# Side-chain replacements at a nanobody interface with an SH3 domain-containing protein

The target was an SH3 domain-containing protein from a bony vertebrate, and the sequence studied may represent just one of its domains.

Target sequence: MTNLSSVEQIEAIAKFDYVGRSPRELSFKKGASLLLYHRASEDWWEGRHNGVDGLIPHQYIVVQDLSGTAHI

The binder was a nanobody, with the starting sequence: QVQLVESGGGSVQAGGSLRLSCVASGDIDILFIMGWFRQAPGKEREGVAALRIFSGSTYYADSVKGRFTVSLDNAKNTVYLQMNSLKPEDTALYYCAARESLRPEPLSPEGYNYWGQGTQVTVSA

Backbone model:
């Protein structure tokens, strides 16, 4: 098991409002703090906002580089 | 509410194969992860294999990697566990489980909201 999957959470900030379009999608306001758990596809993350788990659109957020990775 | 019904358990000699099925019904559009767990007598329930429904990513316990494959048929709302090269140590009651939550890790039994009744797998030497 990699250590990344067991403890790591990636933070993100919403750069636009988003209204979920299906039951699995989260809704949030610009500036909202989000947690990202898994990059599900090119366009979607699985994550959490306000205690609710769901899908977060990649293009509506700024992902924070929090892993301490010597970044690219 | 979500209902899970397992099938495909049975007895097989070591080296054999079995395929478990788990049919999901009800409010399944809220699910993010489905998985297979097992419990042998006198042991704790352990994660065997899991699958993220949206991405298709799969997760396996080290003890089954290379021998077991989890897959999903979206058209039938059915998750499968193909078990090859079975060993006596694989003998257990196998449970299908599903959850709405993304944490904890997919092979952790915490967070799974929905459980089947289990199907027995017995592997004789």
């Amino acid at each position: 098991m990699t250590n990344l999957s067991s403890v790591e959470q990636i933070e993100a900030i919403a750069k636009f409002d988003y209204v979920g379009r299906s039951p699995r999608e989260l809704s949030f306001k610009k500036g909202a703090s989000l947690l990202l758990y898994h990059r599900a596809s090119e366009d979607w993350w699985e994550g959490r906002h306000n205690g609710v788990d769901g899908l977060i659109p990649h293009q509506y957020i700024v992902v924070q580089d929090l892993s301490g990775t010597a970044h690219i | 509410q979500v209902q899970l019904v397992e099938s495909g358990g049975g007895s097989v000699q070591a080296g054999g194969s079995l395929r478990l099925s788990c049919v999901a019904s009800g409010d399944i559009d809220i699910l993010f992860i489905m998985g297979w767990f097992r419990q042998a007598p006198g042991k704790e329930r352990e994660g065997v294999a899991a699958l993220r429904i949206f991405s298709g990513s799969t997760y396996y316990a080290d003890s089954v990697k290379g021998r077991f494959t989890v897959s999903l048929d979206n058209a039938k709302n059915t998750v499968y566990l193909q078990m090859n090269s079975l060993k006596p140590e694989d003998t257990a009651l196998y449970y299908c489980a599903a959850r709405e939550s993304l944490r904890p890790e997919p092979l952790s039994p915490e967070g799974y909201n929905y459980w089947g009744q289990g199907t027995q797998v017995t592997v004789s030497a």

Residues are numbered sequentially along each chain, not by an antibody scheme. All structures and binding effects described here were computed, and none was measured.

The site was a face of the target's strands, bordered by loops. In the starting model, the binder's first recognition loop, CDR1, made backbone hydrogen bonds to target R24. CDR2 lay against target H38, A40, W44, E46 and L55, while CDR3 covered target Y37, E46, G47 and D53. Each mutant was built on and compared with the current lead, initially the starting design.

## CDR2 and CDR3 over the target's strands

The first mutant combined R to Y at position 52 with L to I at position 102. Binder R52 had rested against target H38 and formed a salt bridge with E46. Binder L102 had contacted target Y37, E46, G47 and D53, with a backbone hydrogen bond to D53. The predicted effect on binding was unfavorable, and no reliable complex emerged. Tyrosine cannot supply the salt bridge and isoleucine branches closer to the backbone, so either could have been responsible.

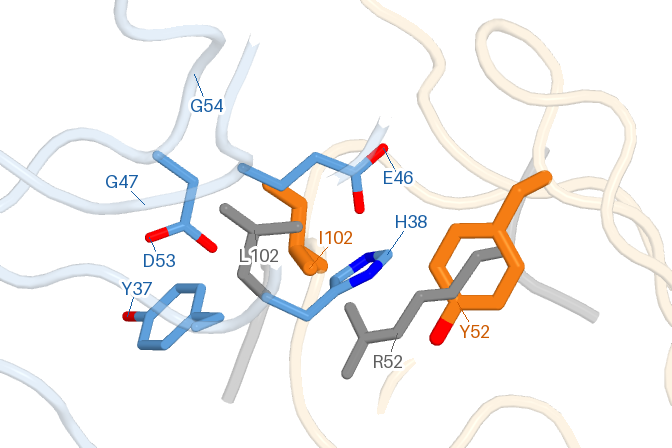
R to Y at position 52 and L to I at position 102 near target Y37, H38, E46 and D53, with old side chains gray, new ones orange and target residues blue. The close-ups each come from a single predicted structure, whose polar contacts are dashed; the text goes by what most predictions agree on, which may be fewer bonds.

Another mutant paired R to M at position 52 with R to V at position 103, where the arginine had leaned on target Y37. The model indicated impaired binding and could not place the binder confidently. Losing the charge opposite target E46 was one plausible cause, and valine's shorter reach toward Y37 another.

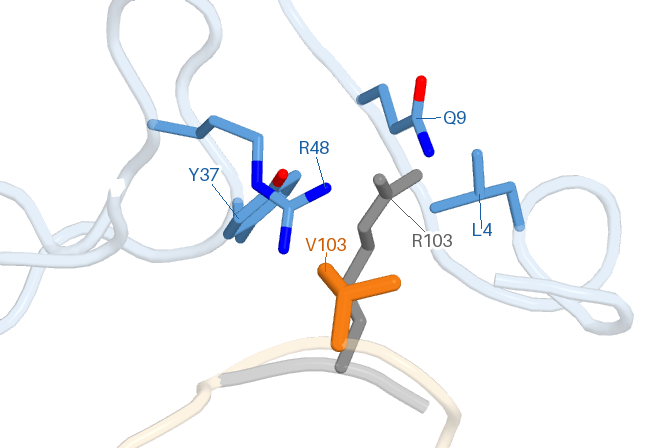
R to V at position 103, with target L4, Q9, Y37 and R48.

R to H at position 52 was tried alongside Y to S at position 59, whose tyrosine had only grazed target H38. Given these replacements, the nanobody was expected to bind worse, and its position was uncertain. Histidine, shorter than arginine and mostly neutral, probably made a poor partner for target E46, although the serine may have contributed.

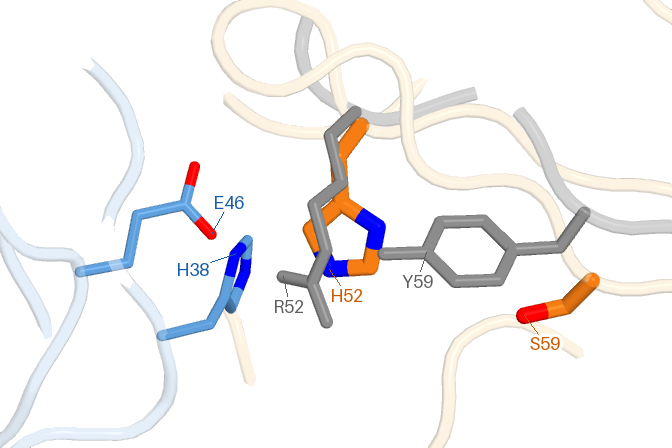
R to H at position 52 and Y to S at position 59, with target H38 and E46.

## The central patch and its borders

The next mutant carried F to M at position 32 and P to L at position 104. Binder F32 had lain against target R24, G54 and L55, whereas binder P104 had no consistent contact. Following these replacements, predicted binding was enhanced, and the mutant became the current lead.

M32 kept the phenylalanine's partners and added target E46, while L104 settled against S5 and S6 near the target's N-terminus. Binder R103 gained a hydrogen bond to target S6, and two backbone-to-backbone hydrogen bonds appeared, joining binder R103 to target V7 and binder E105 to target S5. Removing proline may have freed CDR3 to pair with this segment, and flexible methionine may have fitted more closely, but the contributions were not separated.

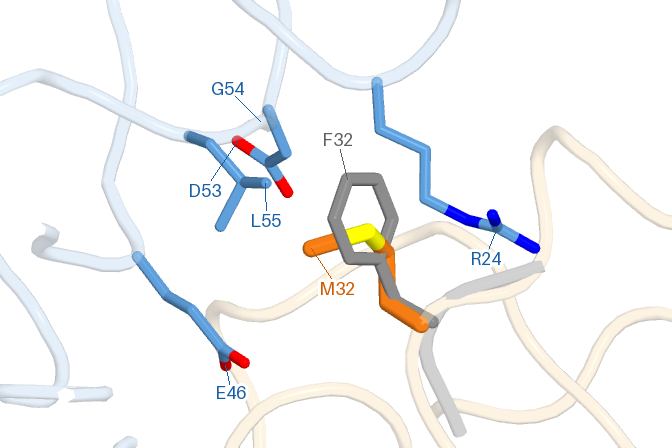
F to M at position 32, with target R24, E46, G54 and L55.

L to W at position 102 altered a residue that, in the current lead, touched target Y37, E46 and D53 and made a backbone hydrogen bond to D53. With this replacement, much looser binding was predicted, and no dependable arrangement was found. The indole ring was probably too large for the space that leucine filled.

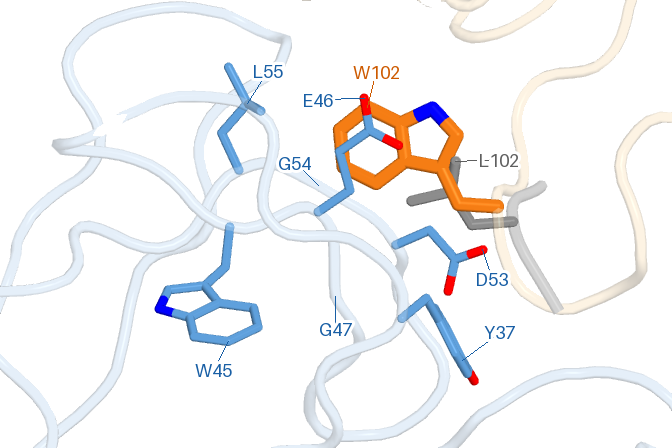
L to W at position 102, with target Y37, E46, G47 and D53.

F to L at position 54 was combined with R to S at position 103. Binder F54 had contacted target L55 in this lead, while binder R103 had hydrogen-bonded to target S6 and V7 and rested on Y37. The computed effect on binding was unfavorable, with the geometry unresolved. Both side chains became smaller, so lost packing at either position could have explained it.

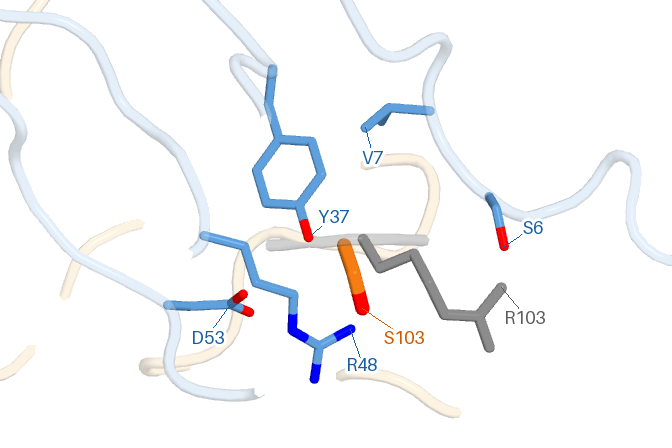
R to S at position 103, with target S6, V7 and Y37.

A further mutant joined L to Q at position 102, the leucine lying against target Y37, E46 and D53, with S to R at position 108, which had only brushed target S5. The model reported severely impaired binding and offered no trustworthy complex. Burying a polar amide in leucine's place may have been costly, though the bulky new arginine could not be excluded.

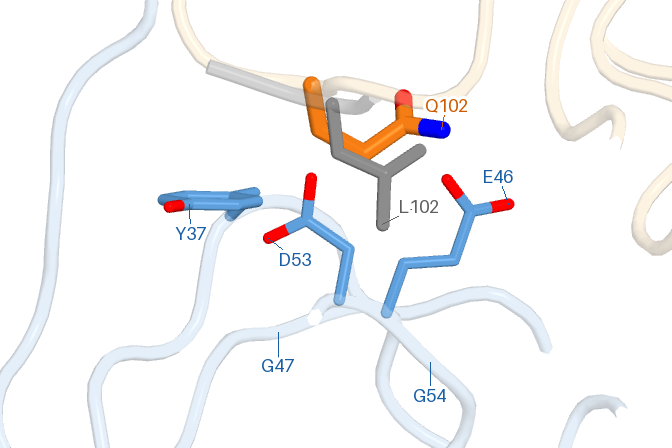
L to Q at position 102, with target Y37, E46 and D53.

In CDR1, I to F at position 30 changed a residue in marginal contact with target R24. Given this replacement, the nanobody was expected to bind about as well as before, and the current lead was retained. F30 lay against target P23, but this peripheral contact apparently added little.

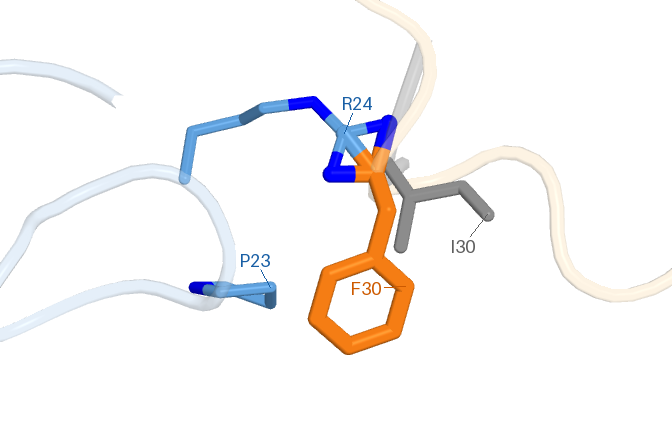
I to F at position 30, with target P23 and R24.

## Charged and aromatic contacts in CDR2 and CDR3

R to K at position 52 put a different positive side chain beside target H38 and E46. Following this single replacement, predicted binding was greatly reduced, and the binder had no well-defined placement. Charge alone therefore seemed insufficient. Arginine's reach and its flat guanidinium group, able to donate several hydrogen bonds, probably mattered, and the tyrosine, methionine and histidine tried earlier also lacked that combination.

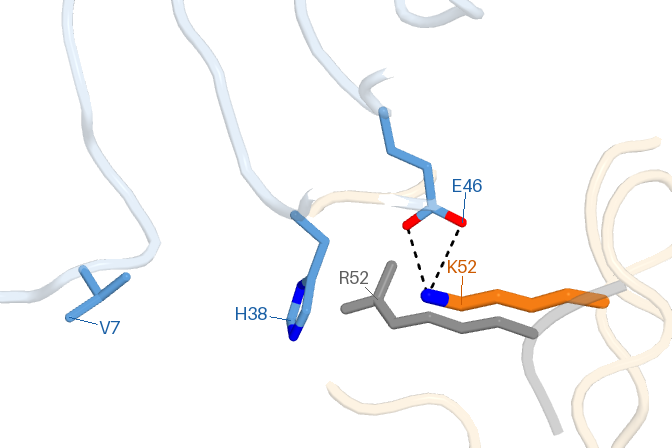
R to K at position 52, with target V7, H38 and E46.

E to K at position 105 reversed the charge of a residue that touched target S5 and V7 and shared a backbone hydrogen bond with S5. With lysine introduced, the model showed tighter binding, and this mutant became the current lead. K105 preserved those contacts, added packing against target S6 and hydrogen-bonded to the backbone of target L4. The likely advantage was a longer side chain whose amine, unlike a carboxylate, can donate to a backbone carbonyl.

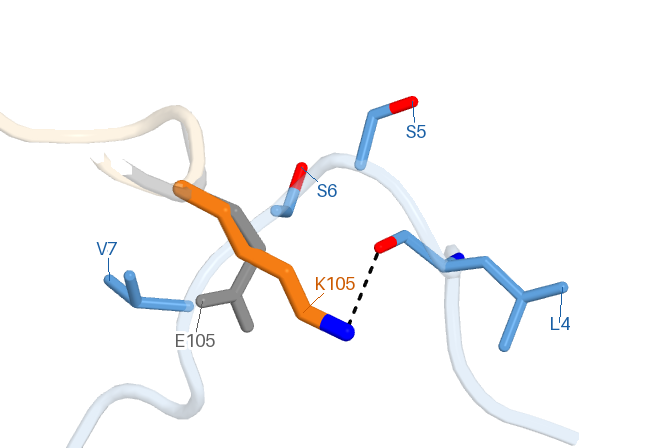
E to K at position 105, with target L4, S5, S6 and V7.

F to T at position 54 replaced a ring that now lay against target A40, W44 and L55. The predicted effect on binding was strongly unfavorable, and the new contacts could not be established. Small, polar threonine was presumably unable to cover this hydrophobic patch.

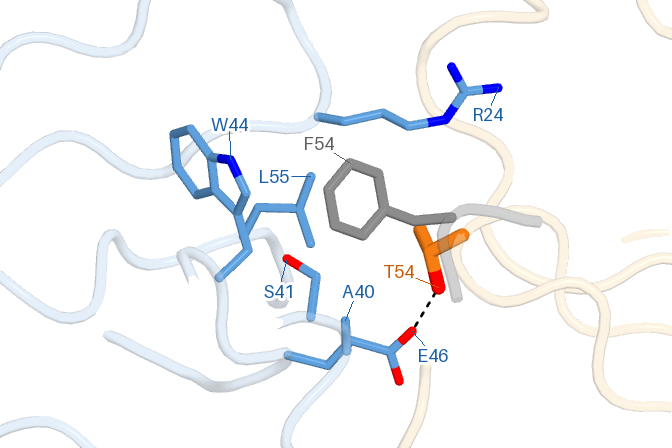
F to T at position 54, with target A40, W44 and L55.

## CDR3 and the neighboring loops

L to Q at position 31 was paired with R to M at position 103. Binder L31 had made a backbone hydrogen bond to target R24, and binder R103 had engaged target S6, V7 and Y37. The calculation gave severely impaired binding, without a credible bound structure. Methionine lacks arginine's hydrogen-bond donors, and glutamine might have disturbed the shape of CDR1, but neither effect was isolated.

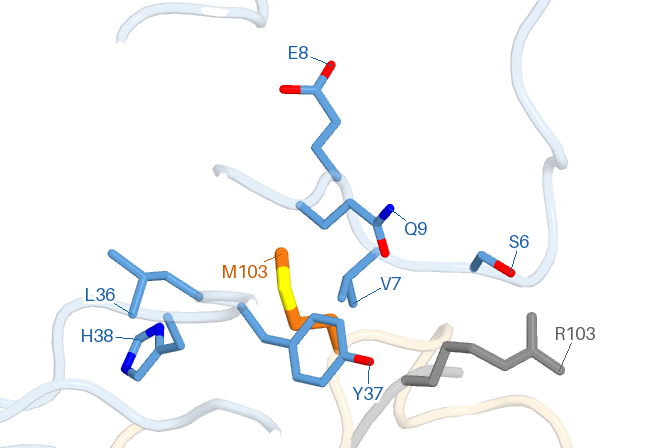
R to M at position 103, laid onto the earlier design's pose, with target S6, V7 and Y37.

P to M at position 106 changed a residue that scarcely reached target V7. Given this replacement, the nanobody was expected to bind far worse, and its orientation was left in doubt. So slight a contact did not explain the result; proline may instead have held CDR3 in shape.

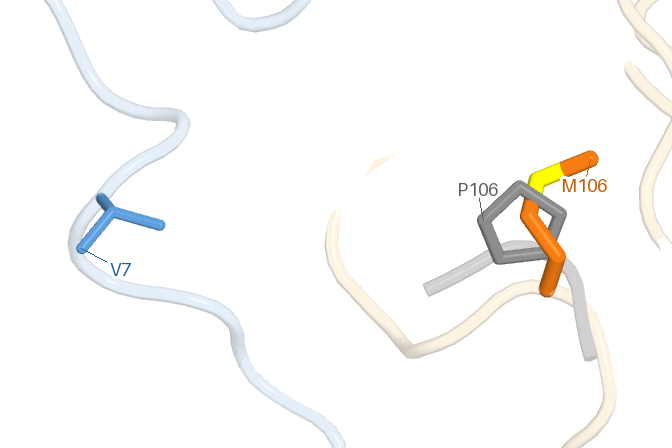
P to M at position 106, with target V7.

E to R at position 100 affected a residue in glancing contact with target D53. Following the replacement, computed binding was enhanced, and the mutant was carried forward as the current lead. R100 lay against D53 and hydrogen-bonded to its backbone, while binder L102 regained contact with target G47. Exchanging a negative charge for a positive one beside an aspartate probably also relieved repulsion, although no salt bridge was seen.

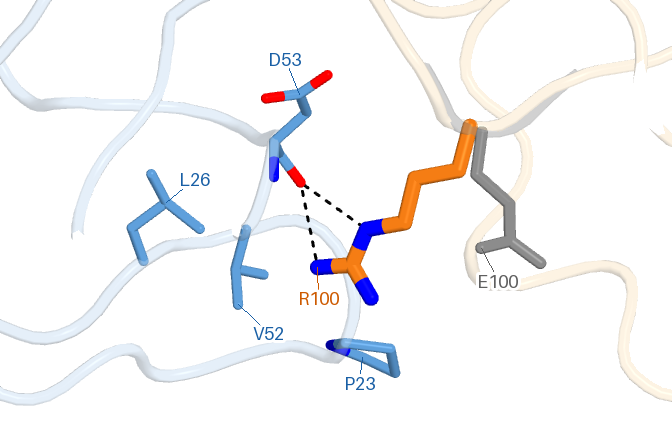
E to R at position 100, with target P23, L26, V52 and D53.

S to I at position 57 was combined with L to P at position 104, restoring the original proline. Binder S57 had only skimmed target H38 in this lead, while binder L104 had rested on target S5 and S6. With both introduced, the model showed much looser binding. I57 remained at the fringe of H38, but P104 made no lasting contact. Binder R103 and K105 lost their backbone hydrogen bonds to target V7 and S5, and K105 no longer packed against S5. These losses pointed to proline restricting the loop, although a cost from isoleucine remained possible.

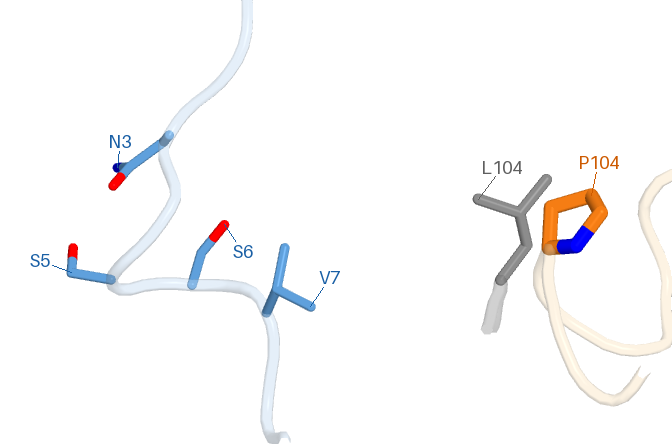
L to P at position 104, with target N3, S5, S6 and V7.

F to R at position 54 exchanged the ring that contacted target A40, W44 and L55 for a long, charged side chain. The predicted effect on binding was strongly unfavorable, and no convincing complex formed. As with threonine, a polar group seemed ill suited to this nonpolar surface.

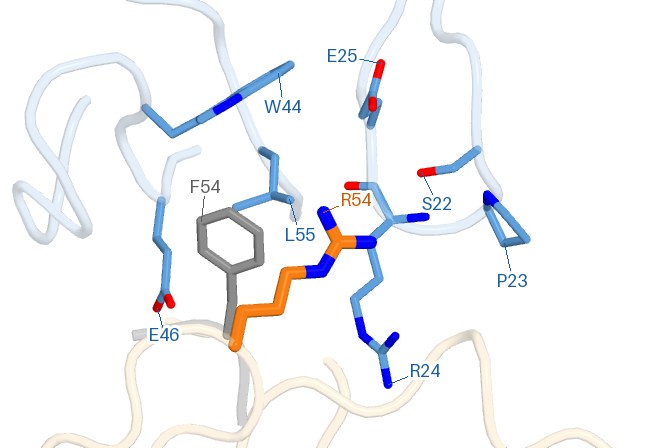
F to R at position 54, laid onto the earlier design's pose, with target R24, W44, E46 and L55.

## The interface as a whole

The best design carried F to M at position 32, E to R at position 100, P to L at position 104 and E to K at position 105. It was predicted to bind far better than the starting nanobody, and its interface was modelled with confidence.

Final sequence: QVQLVESGGGSVQAGGSLRLSCVASGDIDILMIMGWFRQAPGKEREGVAALRIFSGSTYYADSVKGRFTVSLDNAKNTVYLQMNSLKPEDTALYYCAARRSLRLKPLSPEGYNYWGQGTQVTVSA

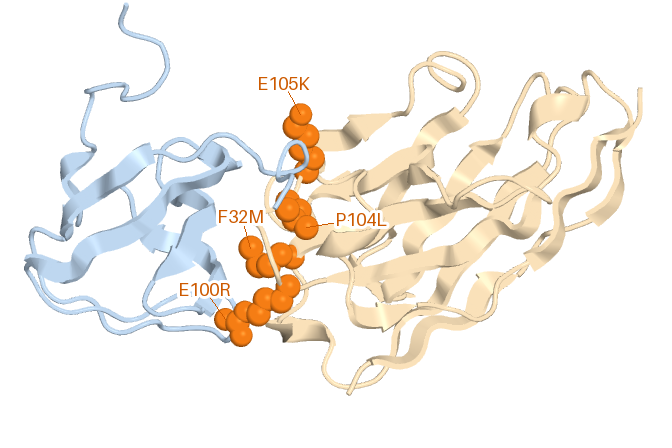
The final complex, with the target pale blue, the binder pale orange and the side chains that differ from the start shown as orange spheres.

At the center of the site, the predictions favored arginine at binder position 52 against target H38 and E46, phenylalanine at 54 over target A40, W44 and L55, and leucine at 102 between target Y37 and D53. CDR1 held target R24 through backbone hydrogen bonds, with methionine at 32 packed alongside, though that residue's separate value was untested.

Around this center, they favored arginine at binder position 100 beside target D53, and a CDR3 able to pair its backbone with the target's N-terminal segment. That stretch fared best with arginine at 103, leucine at 104, lysine at 105 and proline at 106, although 103 and 104 were only changed alongside other positions. The predictions argued against even a conservative replacement at 52, polar residues at 54, a bulky ring at 102, the loss of proline at 106 and, less certainly, its return at 104.